# Side-chain replacements in a minibinder against an Omp19 domain protein

The target was an alkaline proteinase inhibitor/outer membrane lipoprotein Omp19 domain-containing protein from Alphaproteobacteria.

Target sequence, possibly one domain of the protein: MRTGLVAVAMLASIPALAGPGVERWSALSRTAMAITGDIALSPARLVAAGRTFPLSVSADAPAFGTPSGPVPARILKVTKPADPRLLHGNTLCGKPVRWLVAYRRDAGRSLTLAAFSGEAFPAGESGPDLCGTFSYFR

Starting minibinder, 74 residues: NDAGLDASHIVSEIRDYLREMLRVKRAQGSISDPDDRRIIARGAGVTEELSESGLISAATARELQAMAAELQRN

Computed backbone of the complex, before any changes:
């Protein structure tokens, strides 16, 4: 058979309820565990704590700013801005979430979501209206 | 420090969290918040997975596992 990457592409081994193109991620950081729990993410939606954030891909940015330097990231627009209650009554922002920026590290084993409440297109974590960052692993 | 594939961001997240929880335990005598206890346990599990997969060094695995074990003691 093909390389180990193909064998590990075990998205085929992910429970059928996740559906094609949906990735399941386990909460890693304190904010992720306290607010979102484990998530399901696709280009069209984020599901966290039983709530759906409808998404569209706005850009694949080659250099989104992070504290450890620029990284390639996917800029996801929240197509119906909202701030629903998640785990323990927490919310992502305390106000409508407008952007989720997704980037990966560790050869794709980790994911970070940066949530933004402002209308400005997000260019980095040092920009305005960052609500927080949430880290995950698989 | 970390052998094989780069797992440095996952390790950094776990290490930073476990260090903070050690400071809390030192100051308060225990870790009583159930969410913090769950996160500590998950950190130990992730460390074990990375070690078994050869993605972190034995020294890094021992460091993180020792921190988690201290935090999991009553």
């Amino acid at each position: 058979m093909r390389t180990g990457l193909v064998a590990v592409a075990m998205l085929a081994s992910i429970p059928a309820l996740a559906g094609p193109g949906v990735e399941r991620w386990s909460a890693l950081s304190r904010t992720a565990m306290a607010i979102t729990g484990d998530i399901a993410l696709s280009p069209a939606r984020l599901v966290a704590a039983g709530r759906t954030f409808p998404l569209s891909v706005s850009a694949d940015a080659p250099a989104f700013g992070t504290p450890s330097g620029p990284v390639p990231a996917r800029i996801l627009k929240v197509t119906k801005p909202a701030d629903p209650r998640l785990l323990h009554g927490n919310t992502l922002c305390g106000k409508p979430v407008r952007w989720l920026v997704a980037y990966r590290r560790d050869a794709g084993r980790s994911l970070t979501l940066a949530a933004f409440s402002g209308e400005a297109f997000p260019a980095g974590e040092s920009g305005p209206d960052l609500c927080g960052t949430f880290s995950y692993f698989r | 420090n970390d052998a094989g594939l780069d797992a440095s961001h996952i390790v950094s997240e776990i290490r930073d969290y476990l260090r903070e929880m050690l400071r809390v335990k030192r100051a308060q005598g225990s870790i009583s918040d159930p969410d913090d206890r769950r996160i500590i346990a998950r950190g130990a599990g992730v460390t074990e997975e990375l070690s078994e997969s050869g993605l972190i060094s034995a020294a890094t695995a021992r460091e993180l596992q020792a921190m988690a074990a201290e935090l999991q003691r009553n």

The site combined hydrophobic target side chains, including L28, M33 and F137, with charged ones, including R30, R105, D106 and R109. The starting binder approached it with two helices and nearby loops. Helix 1 reached from target D106 past L28 to R30, while helix 2 lay against target R30, M33 and F137.

All structures and binding outcomes here were predicted from computed models, and none was measured. Each mutant carried one replacement and was compared with the best design up to that point, called the reference.

1. On a first look, S53->R seemed to help predicted binding. Binder S53, in helix 2, had no steady target contact, and the arginine sat near the like charge of target R109. Elsewhere, binder D6 lost its unfavorable proximity to target D106, while binder H9 lost a hydrogen bond to target R105 and its packing against D106. These mixed changes did not clearly explain the gain. The mutant became the reference.

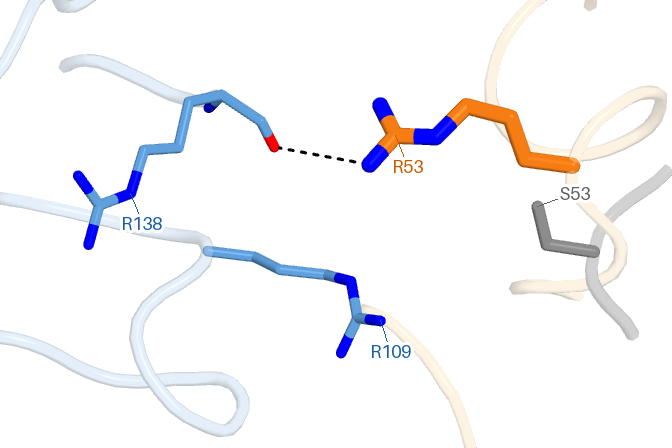
The S53->R replacement with target R109 and R138, showing the old side chain in gray, the new one in orange and target residues in blue. Only one of the repeated predictions is pictured each time, with dashes for its possible hydrogen bonds; the description keeps to bonds found in a majority of the models.

2. After S8->A, the predicted affinity was far lower. Binder S8, in helix 1, had hydrogen-bonded to target D106 through both backbone and side chain, and the mutant could not be placed reliably on the target. Alanine lacks the hydroxyl, so the side-chain bond may have mattered in this reference. Serine stayed.

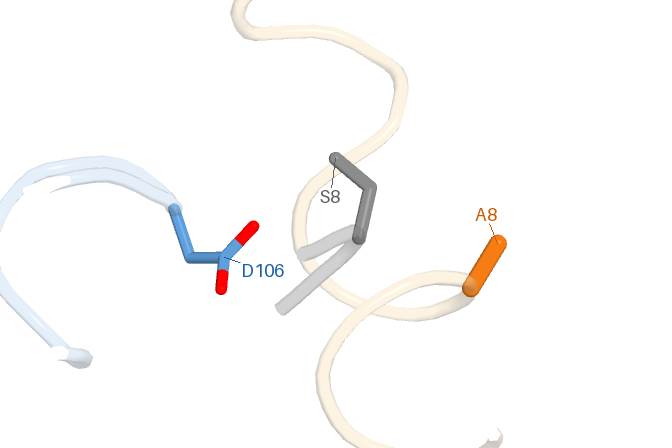
The S8->A replacement with target D106.

3. Next to the reference, the E13->D mutant was predicted to bind worse. Binder E13, in helix 1, had rested against target L28 and hydrogen-bonded to target S135, whereas aspartate only grazed them. It has the same charge but one less methylene, which suggested that reach mattered. New contacts between binder H9 and target D106 did not compensate, and glutamate was retained.

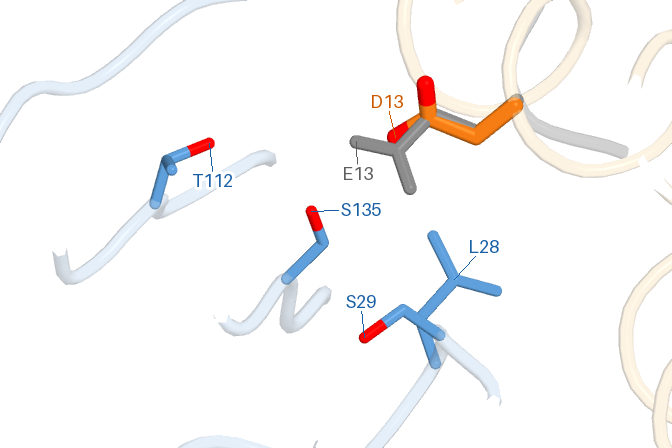
The E13->D replacement with target L28, S29, T112 and S135.

4. The S8->R mutant's modeled engagement with the target fell sharply. No dependable bound arrangement emerged to compare with serine's hydrogen bonds to target D106. Arginine can pair with aspartate, but its bulk may have been hard to fit where the binder backbone came so close to the target. The reference was unchanged.

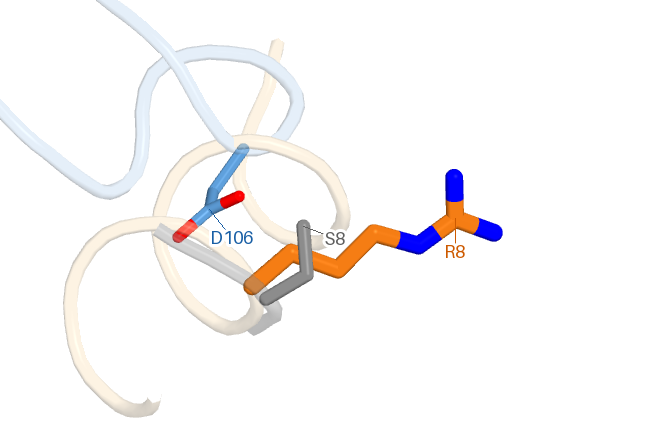
The S8->R mutant laid onto the earlier design's pose, with target D106.

5. For A3->K, predicted binding held about level. Neither residue made steady target contact from this position in the binder's opening loop, which probably explained the tolerance. Binder I14 gained packing against target L28 without evident benefit, and the replacement was not carried forward.

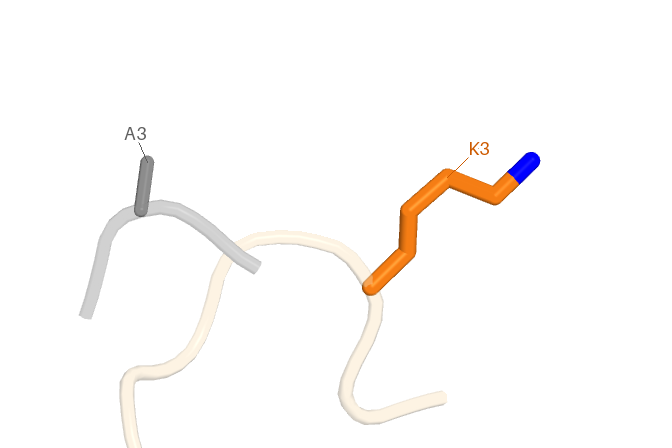
The A3->K replacement, with the old binder laid onto the new pose and no target residue close enough to draw.

6. At a glance, D36->N seemed neutral for predicted binding. Binder D36, in helix 2, had formed a salt bridge with target R30, and asparagine made a hydrogen bond to the same residue. A neutral polar partner therefore appeared sufficient here. The reference kept aspartate.

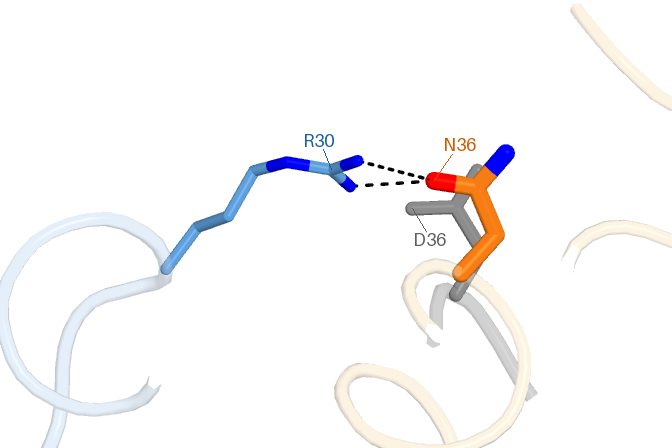
The D36->N replacement with target R30.

7. After H9->E, the computed affinity dropped steeply. Binder H9, in helix 1, had lain against target R105 while its backbone hydrogen-bonded to target D106. The mutant gave no trustworthy pose, so the cause was uncertain. Glutamate may have given up the ring's packing while bringing a negative charge too near D106. Histidine stayed.

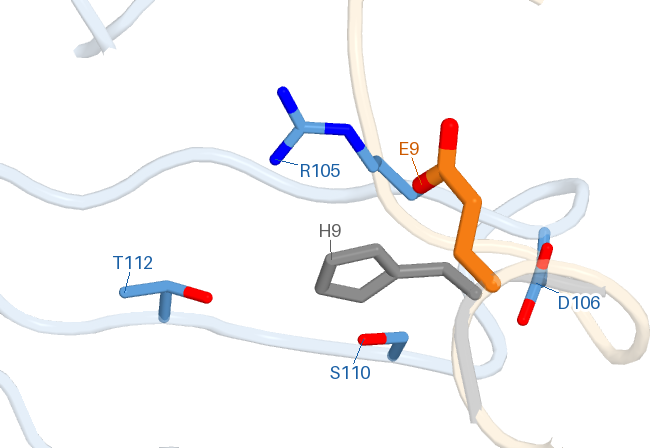
The H9->E mutant laid onto the earlier design's pose, with target R105, D106, S110 and T112.

8. Compared with the reference, the D6->T mutant was expected to bind far worse. Binder D6, in the loop before helix 1, had only brushed target D106, and the mutant had no reliable placement. So faint a contact did not explain so large a loss. The replacement was dropped.

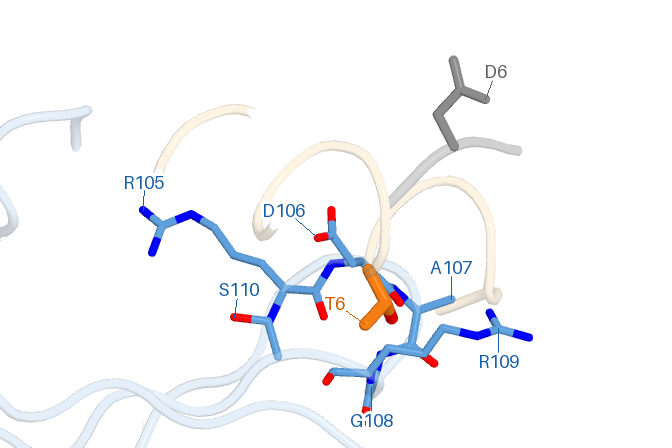
The D6->T mutant laid onto the earlier design's pose, with target residues R105 through S110.

9. The R42->I mutant's predicted engagement weakened greatly. From helix 2, binder R42 had hydrogen-bonded to the backbone of target A27 and packed against target M33. The mutant's position on the target was left uncertain. Isoleucine is shorter and has no side-chain donor, so the loss plausibly reflected a need for arginine's reach and polar tip. Arginine was retained.

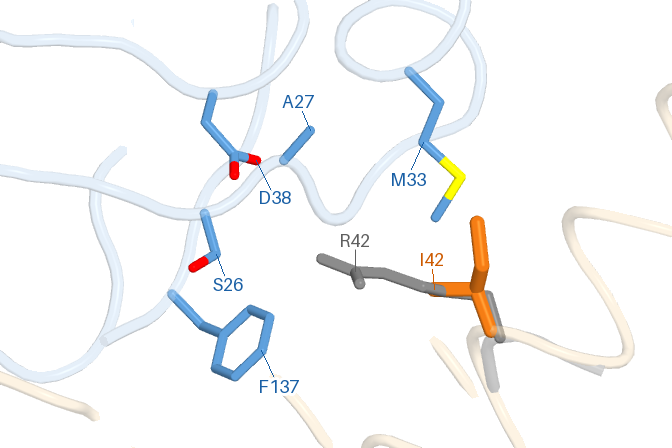
The R42->I mutant laid onto the earlier design's pose, with target S26, A27, M33, D38 and F137.

10. In the case of D35->L, predicted binding improved. Binder D35, in helix 2, had hydrogen-bonded to target H88 in the starting design but had no steady partner in the reference. Leucine settled against target A34. The gain probably came from exchanging an idle charge for a nonpolar side chain able to cover alanine's methyl group. This mutant, which also carried R53, became the reference.

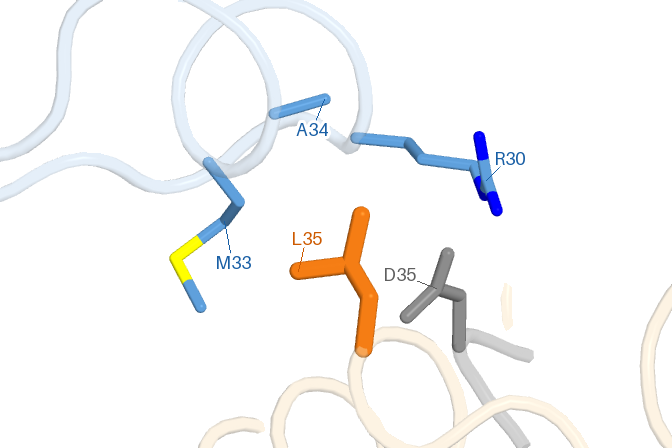
The D35->L replacement with target R30, M33 and A34.

11. On first inspection, E13->H seemed to hurt predicted binding. Like glutamate, histidine packed against target L28 and hydrogen-bonded to target S135, and it added packing against S135. The contacts alone thus did not account for the loss. Taken with the aspartate mutant, the result suggested that glutamate's length and charge were useful in combination. Binder E13 stayed.

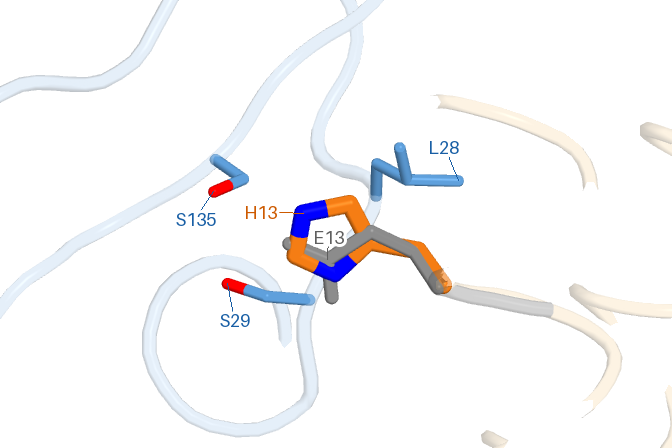
The E13->H replacement with target L28, S29 and S135.

12. After I39->V, the modeled affinity was higher. Both side chains packed from helix 2 against target R30 and M33. Farther along that helix, binder V46 gained contact with target L28, and binder E49 with target F137. Removing a little bulk may have let the helix seat more snugly. V39 joined L35 and R53 in the new reference.

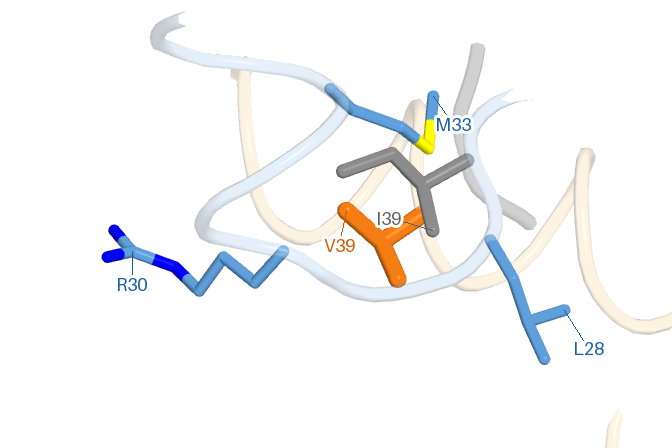
The I39->V replacement with target L28, R30 and M33.

13. Beside this newer reference, a repeat of S8->A was predicted to bind about equally well. Binder S8 now bonded to target D106 through its backbone alone, and alanine preserved that bond. When the same replacement had been so costly, serine's side chain had also been engaged, which may explain the difference. Alanine was not adopted.

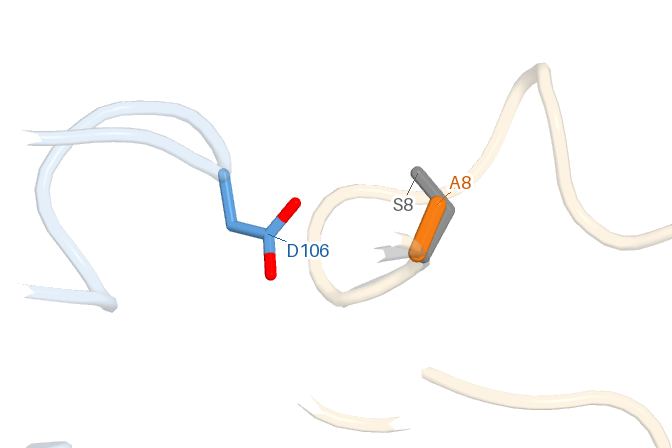
The S8->A replacement with target D106.

14. The I14->V mutant's engagement remained about steady in the prediction. Binder I14, in helix 1, had packed against target L28, which the shorter valine scarcely reached. The contact between binder E49 and target F137 also disappeared, so neither contact appeared essential. The reference kept isoleucine.

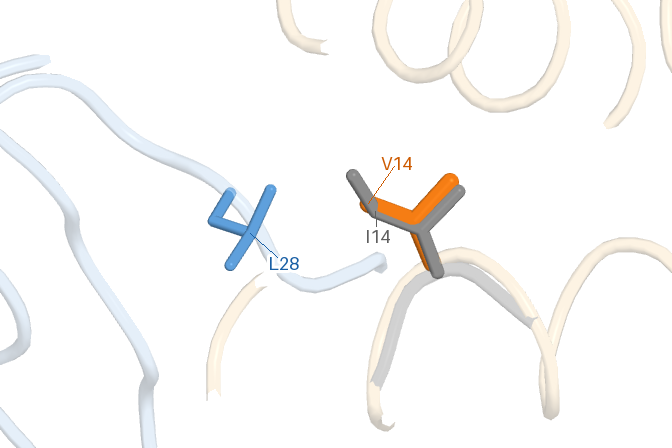
The I14->V replacement with target L28.

15. As for D6->R, computed binding was about the same. In this reference, binder D6 lay against target R109 and formed a salt bridge with it. Arginine put a like charge there instead but made a backbone hydrogen bond to R109. The new bond may have offset the charge reversal, or the salt bridge may have contributed little. Aspartate stayed.

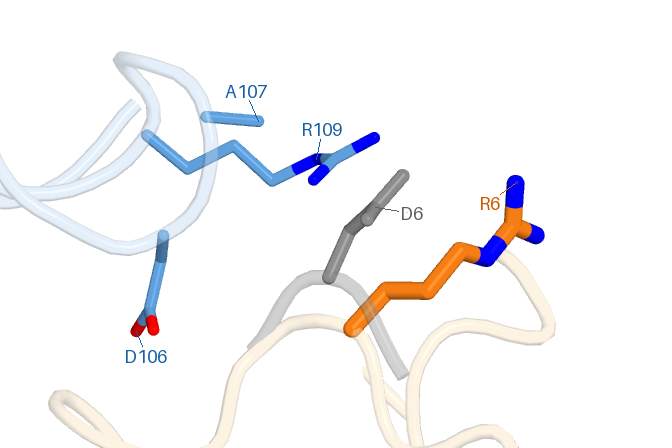
The D6->R replacement with target D106, A107 and R109.

16. On a brief look, D6->P seemed to leave predicted binding about unchanged. Proline also exchanged the packing and salt bridge with target R109 for a backbone hydrogen bond. This loop position apparently needed no particular charge here. Threonine had been tried in an earlier reference, so its large loss was not directly comparable. Proline was not carried forward.

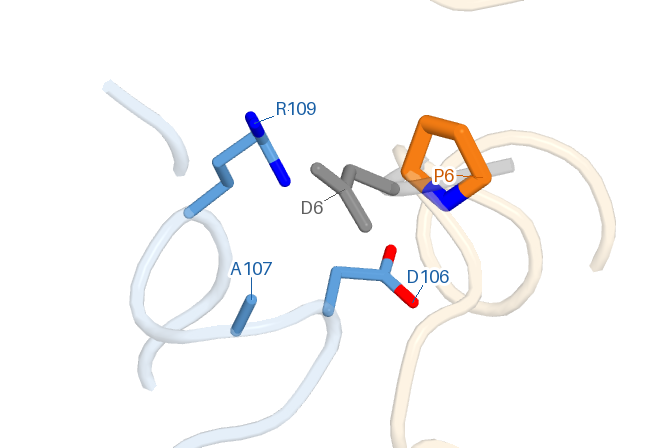
The D6->P replacement with target D106, A107 and R109.

The best design overall was mutant 12, combining S53->R, D35->L and I39->V. It was predicted to bind far better than the start, with a confidently modeled interface.

Final sequence: NDAGLDASHIVSEIRDYLREMLRVKRAQGSISDPLDRRVIARGAGVTEELSERGLISAATARELQAMAAELQRN

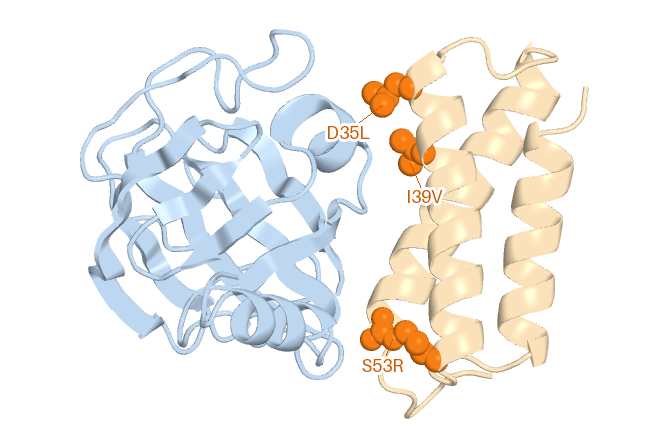
The whole final complex, with the target in pale blue, the binder in pale orange and side chains that differ from the start as orange spheres.

On binder helix 1, the predictions favored H9 against target R105 and a full-length glutamate at position 13, reaching target L28 and S135. Binder residues 8 to 10 held target D106 through backbone hydrogen bonds, with small, polar serine the safest choice at position 8. Binder I10 packed against target R109, S110 and F137 but was never varied.

On binder helix 2, they favored nonpolar leucine at 35 beside target A34, compact valine at 39 against target R30 and M33, a hydrogen-bond acceptor at 36 for target R30, and arginine at 42 to reach the backbone of target A27. Arginine was also preferred at 53, where the final model showed a hydrogen bond to the backbone of target R138.

The predictions argued against arginine at binder position 8, glutamate at 9, aspartate or histidine at 13, and isoleucine at 42. Threonine at 6 and alanine at 8 were very costly in an earlier reference, yet the final design tolerated other replacements at 6 and that same alanine at 8, so tolerance in one design was no guarantee of it in another.